Engineer: How does a small protein grip an exposed strand edge, with backbone groups to pair and both greasy and charged side chains nearby? Our target is a VOC family protein from Actinomycetes, and the design is a 71-residue minibinder.

Target: MSCPNGGEDAARAFYGGVLGLPEVAKPPELAAGGGCWFRAERAGLTIELHVGVEPDFAPAGKAHPAFLVDDVDAVAADCSAAGFPVTWDGRFPGYCRFHTADGNGNRVEILQVDGSVSPPAAPSAPSVPVR

Starting binder: SDFFAYNGMLVLFMYDDDDGNEYLIRLRIDKKGNKFATVIDMDGNVYEYDLNKASDETREFFAEMFKYAPV

Predicted structure:
């Protein structure tokens, strides 16, 4: 995950403020490079996100982070209340989702499993679907 | 709401290919450092990858995403 020079406060507002990820100190040997790190632990799961400063920052075009959550509507309300965009769509079957952005232009999706749809059993394919 | 009160929060990736297909991708690293990927397509098909046994092309496809994968 990347941000421009001075983009750390926008990242803190989104990942820390809206998503509730606690910020943690970077290792001292990395502190001079800027950026901010977030870490949370719940029920034996560790969630860790590193936001690094890139001087020639541009958001990634084809791949972007997605957060699977227990209550997509609650997260949408928190995003909207904080002034972040909320755009719903139904294009990915089996999930409820909305699109947002992290304040630096990185695309972010928030998803919840749609409880009315069971995932289909599918044959395994050993190759990467796009390669 | 306290977003961290949810036991089900998981960091994933959405990948959009050149043809407009979308893929939901979960990355994992085990205690030994072995890397794995699960890919779900728009039809609900599930593909499992052991990246330690995968081709170089497959490993390179996932390499950029591992920079911030949860463990």
């Amino acid at each position: 995950m990347s941000c421009p020079n001075g983009g750390e406060d926008a990242a803190r507002a989104f990942y820390g403020g809206v998503l509730g990820l606690p910020e943690v100190a970077k290792p001292p040997e990395l502190a001079a490079g800027g950026g901010c790190w977030f870490r949370a632990e719940r029920a034996g799961l560790t969630i860790e996100l590193h936001v690094g400063v890139e001087p020639d920052f541009a958001p990634a075009g084809k791949a972007h982070p997605a957060f699977l959550v227990d209550d997509v509507d609650a997260v949408a309300a928190d995003c909207s209340a904080a002034g972040f965009p909320v755009t719903w769509d139904g294009r990915f079957p089996g999930y409820c989702r909305f699109h947002t952005a992290d304040g630096n232009g990185n695309r972010v999706e928030i998803l919840q499993v749609d409880g009315s749809v069971s995932p289909p059993a599918a044959p395994s394919a050993p190759s990467v679907p796009v390669r | 709401s306290d977003f961290f009160a949810y036991n089900g929060m998981l960091v994933l990736f959405m990948y959009d290919d050149d043809d407009g297909n979308e893929y939901l991708i979960r990355l994992r690293i085990d205690k030994k450092g072995n890397k794995f990927a699960t890919v779900i397509d728009m039809d609900g098909n599930v593909y499992e990858y052991d990246l330690n046994k995968a081709s170089d092309e497959t490993r390179e496809f996932f390499a950029e995403m591992f920079k911030y994968a949860p463990v």

Analyst: The binder's first strand pairs with the target's backbone from Lys62 to Leu68, while its sheet covers target Phe92. Every structure and binding effect here is inferred by computation, not observed.

Engineer: Were the binder to carry valine 11 to leucine and asparagine 45 to tyrosine, how would it fare?

Analyst: Likely far better. Leu11 keeps target Phe67 and also reaches Leu49 and Pro65, while Tyr45 adds target Pro123 to Ala122. Both plausibly bury more nonpolar surface, though their shares are unknown. This candidate becomes the parent sequence, the best so far.

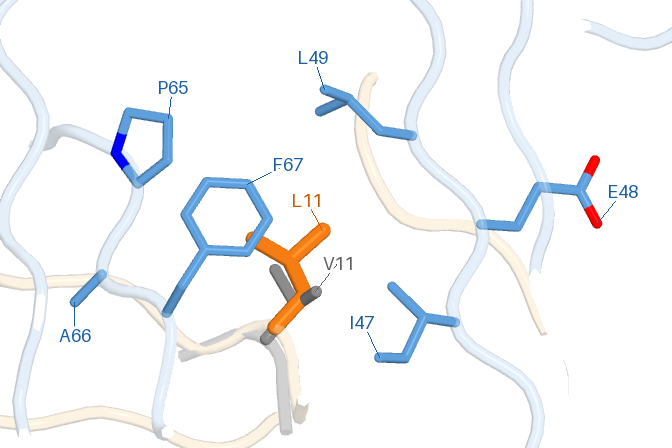
Valine 11 to leucine near target Leu49, Pro65 and Phe67, with old side chain gray, new orange and target blue. Each close-up shows one of several predicted models, with close polar atoms joined by dashes; the text goes by what most predictions agree on, which may be fewer bonds.

Engineer: Explain what methionine 14 to phenylalanine and alanine 69 to serine do.

Analyst: They impair predicted binding, so neither is kept. The ring gains target Ala66, Arg97 and Leu111 but stops packing on His64, and binder Asp16 loses its salt bridge to target Arg107. Position 69 only grazes the target either way.

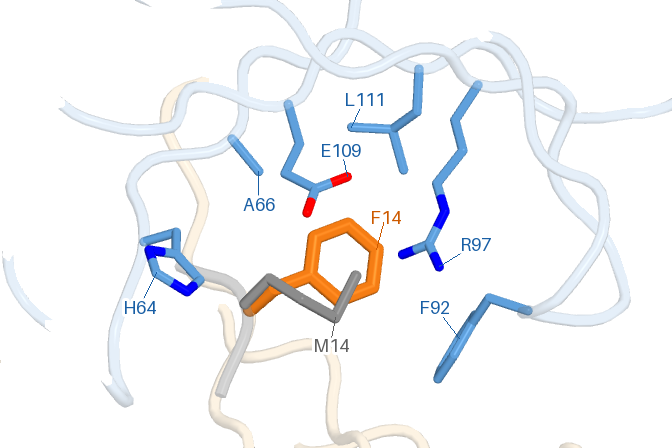
Methionine 14 to phenylalanine among target His64, Phe92 and Arg97.

Engineer: Up, down or flat after methionine 14 to serine and glutamate 22 to tyrosine?

Analyst: Sharply down, as modelled. Serine gives up packing on target His64 and Phe92. Tyr22 hydrogen-bonds to target Arg91 but forfeits the salt bridge to Arg97. Either loss could matter.

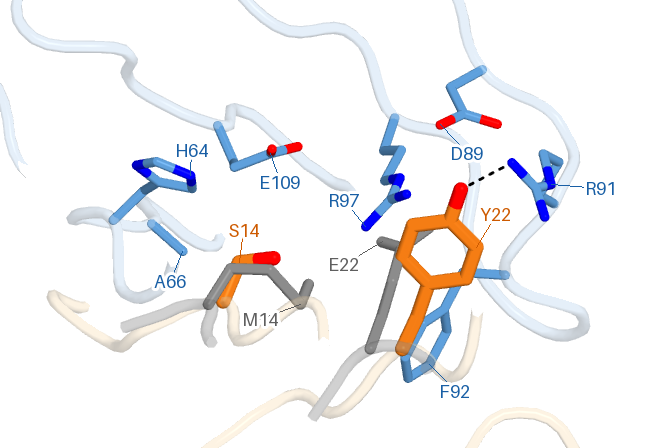
Methionine 14 to serine and glutamate 22 to tyrosine near target His64, Phe92 and Arg97.

Engineer: How would isoleucine 40 to glutamate with aspartate 43 to asparagine compare?

Analyst: Likely worse than the parent sequence. Glu40 gains a hydrogen bond to target Tyr95, but puts charge against Phe92, where isoleucine probably suits better. Position 43 just brushes target Pro120 in both.

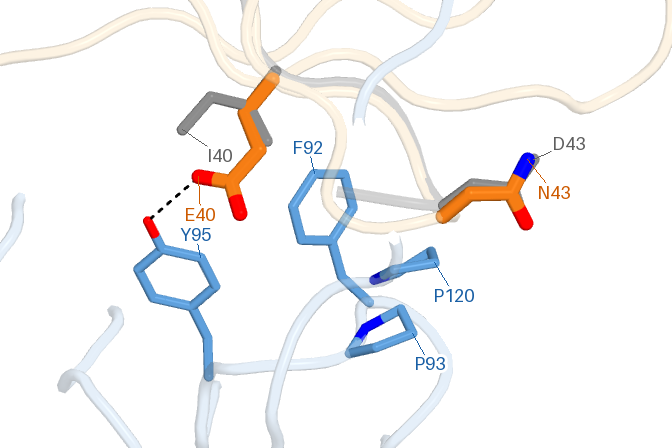
Isoleucine 40 to glutamate and aspartate 43 to asparagine near target Phe92, Tyr95 and Pro120.

Engineer: What do leucine 10 to tyrosine and tyrosine 47 to leucine do?

Analyst: They weaken computed binding. Tyr10 keeps target Leu68 and adds Leu45, and position 47 still rests on target Pro126. Binder Tyr6 leaves target Ile47, but the contacts offer no clear explanation.

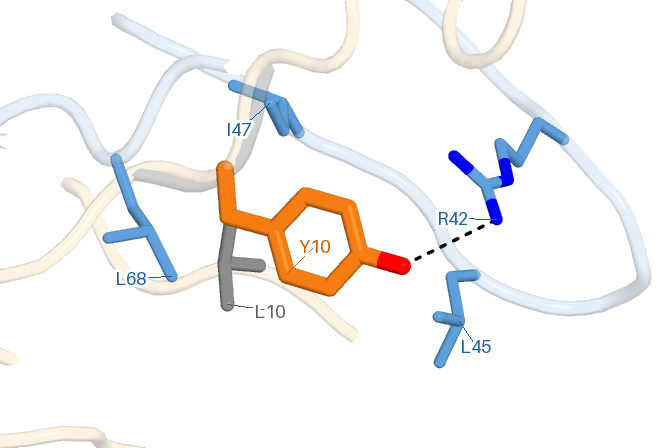
Leucine 10 to tyrosine beside target Leu45 and Leu68.

Engineer: Which way after phenylalanine 3 to tyrosine, glycine 8 to arginine, alanine 69 to serine and proline 70 to glycine?

Analyst: Up, in the prediction. Phe3 hardly met the target, whereas Tyr3 packs on its helix at Ala74 and Val75 and hydrogen-bonds to the Asp71 backbone. Arg8 still bonds to target Asp70 through its backbone, Ser69 stays peripheral, and Gly70 loosens contact with target Glu48 and His50. Better anchoring of the binder's N-terminus may explain the gain. All four replacements enter the parent sequence.

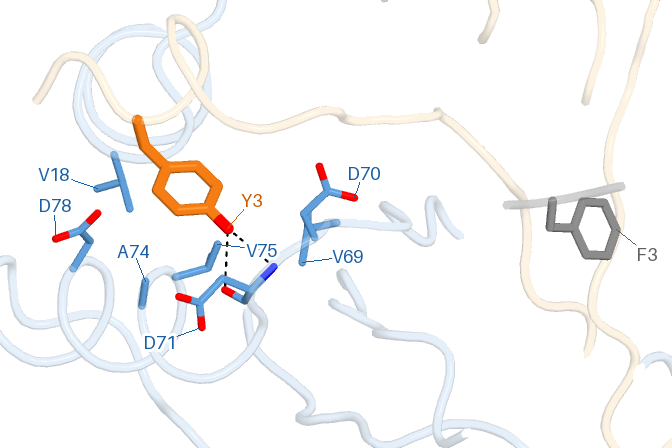
Phenylalanine 3 to tyrosine near target Asp71, Ala74 and Val75, with the old binder overlaid on the new pose.

Engineer: Were it to carry tyrosine 15 to threonine and glycine 44 to arginine, how would it fare?

Analyst: Likely on par, so the parent sequence stays. Arg44 spreads over target Pro93 and Val117 through Pro120, and Thr15 trades packing on target Lys62 for a hydrogen bond to its backbone. Binder Ser1 loses its hydrogen bonds, so gains and losses may cancel.

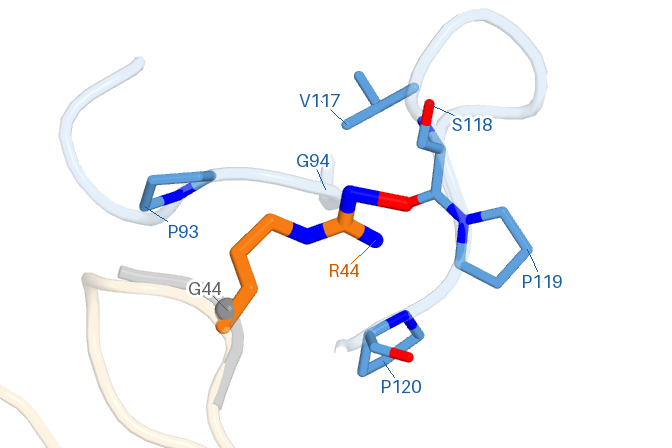
Glycine 44 to arginine along target Pro93 and Val117 through Pro120.

Engineer: Explain the effect of asparagine 7 to methionine with leucine 10 to glutamate.

Analyst: They enhance predicted binding, and both carry forward. Position 7, in a loop, swaps a backbone hydrogen bond to target Arg42 for packing on Val69, Asp70, Asp71 and Val75, which plausibly suits a flexible nonpolar chain. Glu10 stops packing on target Leu68 but keeps the backbone pairing.

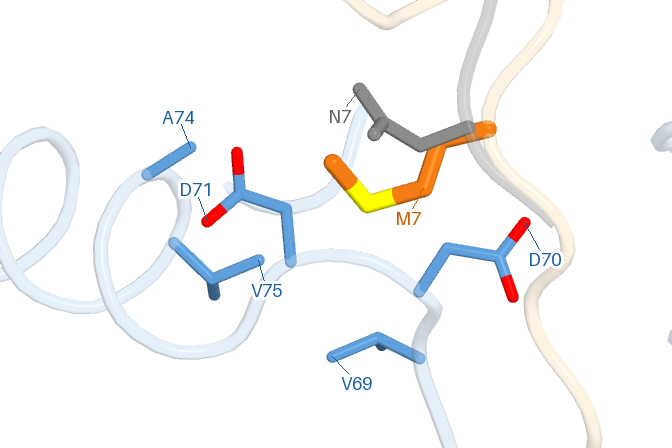
Asparagine 7 to methionine against target Val69, Asp70, Asp71 and Val75.

Engineer: Up, down or flat with glutamate 10 to leucine, methionine 14 to leucine, aspartate 16 to tryptophan and tyrosine 47 to phenylalanine?

Analyst: Predicted to go far down. Leu10 regains packing on target Leu68, but Leu14 no longer packs on His64, Trp16 cannot form the salt bridge to Arg107, and Phe47 loses Pro123. Binder Met7 also sheds most of its packing. No single culprit is isolated.

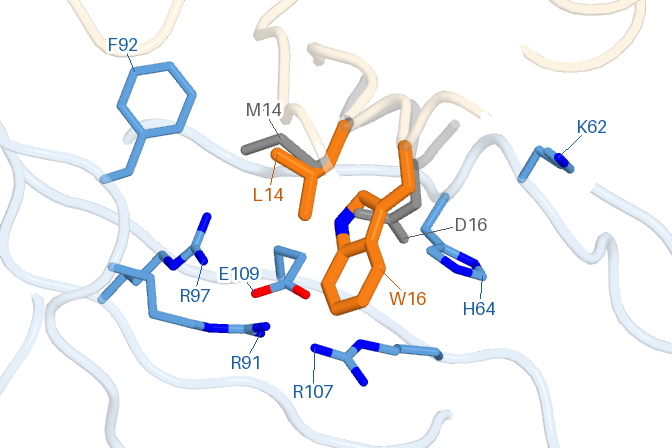
Methionine 14 to leucine and aspartate 16 to tryptophan near target His64, Phe92 and Arg107.

Engineer: How would a candidate with methionine 7 to tryptophan and lysine 67 to threonine do?

Analyst: Likely much worse. Trp7 lies against target Arg42, leaving the patch around Val69 and Val75. Position 67 has little contact either way, though neighboring binder Tyr68 loses its hydrogen bond to target Ser2.

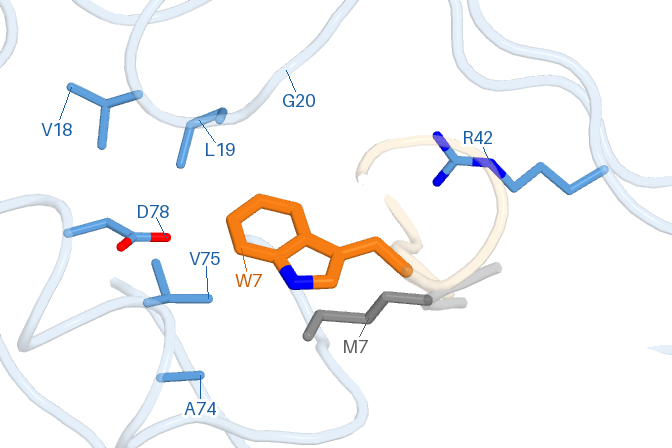
Methionine 7 to tryptophan near target Arg42 and Val75.

Engineer: What comes of methionine 7 to lysine, arginine 8 to glycine, glutamate 10 to leucine and leucine 11 to proline?

Analyst: Modelled binding suffers badly. Lys7 abandons methionine's patch, Gly8 loses target Leu45, and Pro11 loses Leu49 and Pro65. Proline also tends to distort strands. Leu10's renewed packing on target Leu68 apparently cannot compensate.

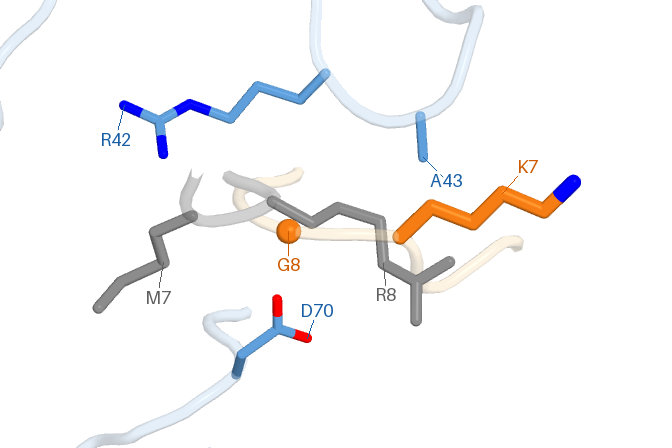
Methionine 7 to lysine and arginine 8 to glycine near target Arg42 and Asp70, with the old binder overlaid on the new pose.

Engineer: Which direction for methionine 7 to arginine, glutamate 10 to arginine, methionine 42 to lysine and tyrosine 45 to aspartate?

Analyst: Down, by prediction. Arg7 keeps only target Val75 from the old patch, while forming a salt bridge to Asp78. Arg10 packs on target Leu68, Lys42 loses Arg91, and Asp45 lets go of Pro120 through Pro123. The lost packing probably outweighs the new charge pair.

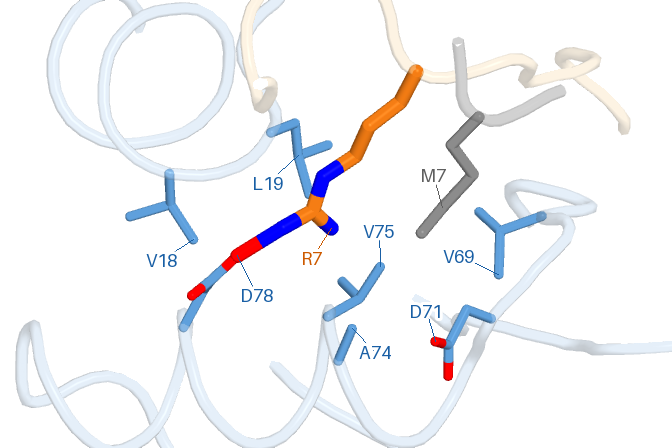
Methionine 7 to arginine near target Val75 and Asp78.

Engineer: Suppose it carried leucine 24 to valine, aspartate 41 to tyrosine, methionine 65 to leucine and tyrosine 68 to asparagine?

Analyst: Likely far worse, and the complex cannot be reliably placed, so new contacts are unknown. In the parent sequence, Leu24 packs on target Phe92, Tyr95 and Leu111, and Tyr68 holds target Met1, Ser2, His50 and Glu54. Shrinking them could remove two anchors. The other two positions had little contact.

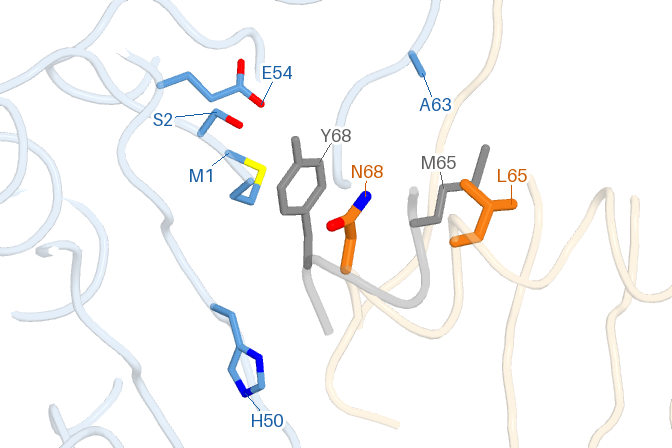
Tyrosine 68 to asparagine and methionine 65 to leucine, with target Met1, Ser2, His50, Glu54 and Ala63.

Engineer: Explain what glutamate 10 to isoleucine and tyrosine 15 to methionine do.

Analyst: They greatly impair predicted binding. Ile10 adds packing on target Leu45 and Leu68, and Met15 trades target Lys62 for Ala63 and Pro129. Binder Leu11 loses target Leu49, but the contacts hardly explain so large a drop.

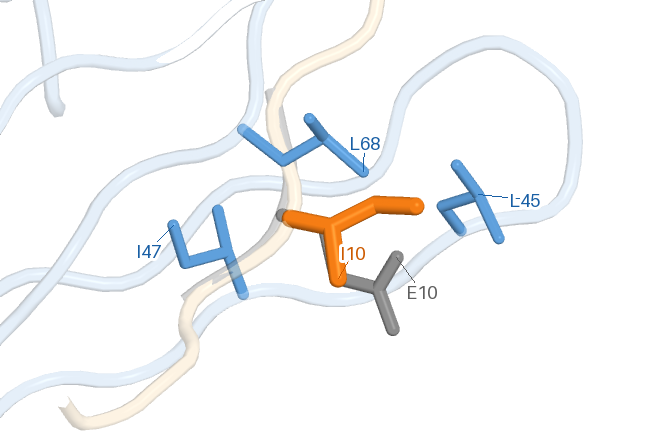
Glutamate 10 to isoleucine beside target Leu45, Ile47 and Leu68.

Engineer: Up, down or flat after tyrosine 23 to proline and aspartate 41 to lysine?

Analyst: Steeply down, as computed. Position 23 shifts from target Pro129 to Val130, and Lys41 hydrogen-bonds to the Pro129 backbone. Proline lacks a backbone NH and may disrupt the binder's second strand. Binder Asp16 also loses target Arg107.

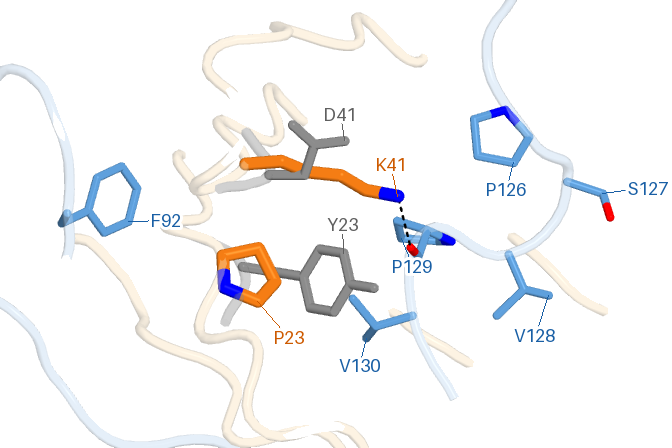
Tyrosine 23 to proline and aspartate 41 to lysine near target Phe92, Pro129 and Val130.

Engineer: How would it fare with methionine 7 to tryptophan, leucine 12 to valine, leucine 24 to glutamate and isoleucine 40 to tyrosine?

Analyst: Likely far worse. Here Trp7 keeps most of methionine's contacts, and Val12 keeps leucine's. Glu24 hydrogen-bonds to target Tyr95 but loses Leu111, and Tyr40 only skims Phe92. A poorer nonpolar fit around Phe92 is a plausible cause.

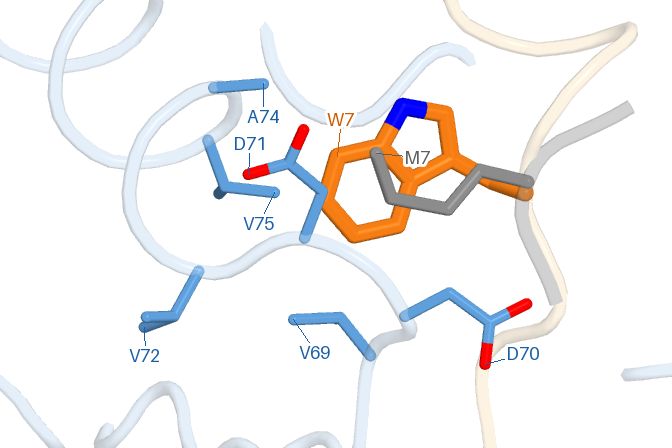
Methionine 7 to tryptophan against target Val69, Asp70 and Val75.

Engineer: What do phenylalanine 4 to aspartate and methionine 14 to phenylalanine do?

Analyst: They lower predicted binding. Asp4 retains the contacts with target Gly20 and Arg42. Phe14 again touches more residues yet stops packing on target His64, and binder Asp16 again loses Arg107. The repetition suggests the ring disturbs its surroundings, although it never appears alone.

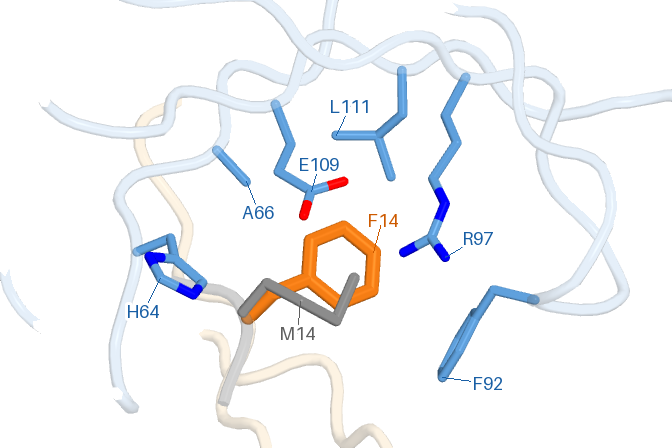
Methionine 14 to phenylalanine among target His64, Arg97 and Leu111.

Engineer: Which design comes out best, and what does this target want?

Analyst: The candidate that introduced Met7 and Glu10, predicted to bind far better than the start, with a confidently modelled interface.

Final binder: SDYFAYMRMELLFMYDDDDGNEYLIRLRIDKKGNKFATVIDMDGYVYEYDLNKASDETREFFAEMFKYSGV

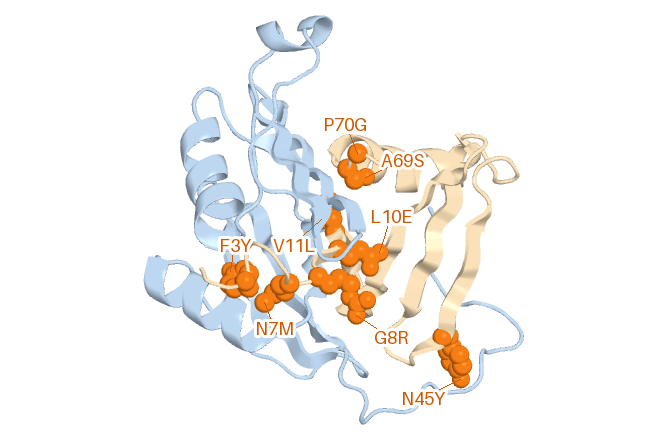
The final complex, target pale blue and binder pale orange, with side chains that differ from the start as orange spheres.

Analyst: The predictions favor backbone pairing through binder positions 8, 10, 12, 14 and 16. Along that stretch they favor Leu11 reaching target Leu49 and Phe67, flexible Met14 against His64, and acidic Asp16 facing Arg107. Around target Phe92, they favor nonpolar Leu24, Ile40 and Met42, with Glu22 pairing with the nearby arginines. Tyr3 and Met7 cover the patch around target Val75, Tyr45 and Tyr47 lie on its proline-rich tail, and Tyr68 holds its N-terminus.

Since replacements always come in groups, individual preferences remain inferences. The predictions discourage strand prolines, charges in place of nonpolar anchors, and shrinking those anchors. They also give no reason to add bulk at positions 10 or 14 merely to touch more of the target.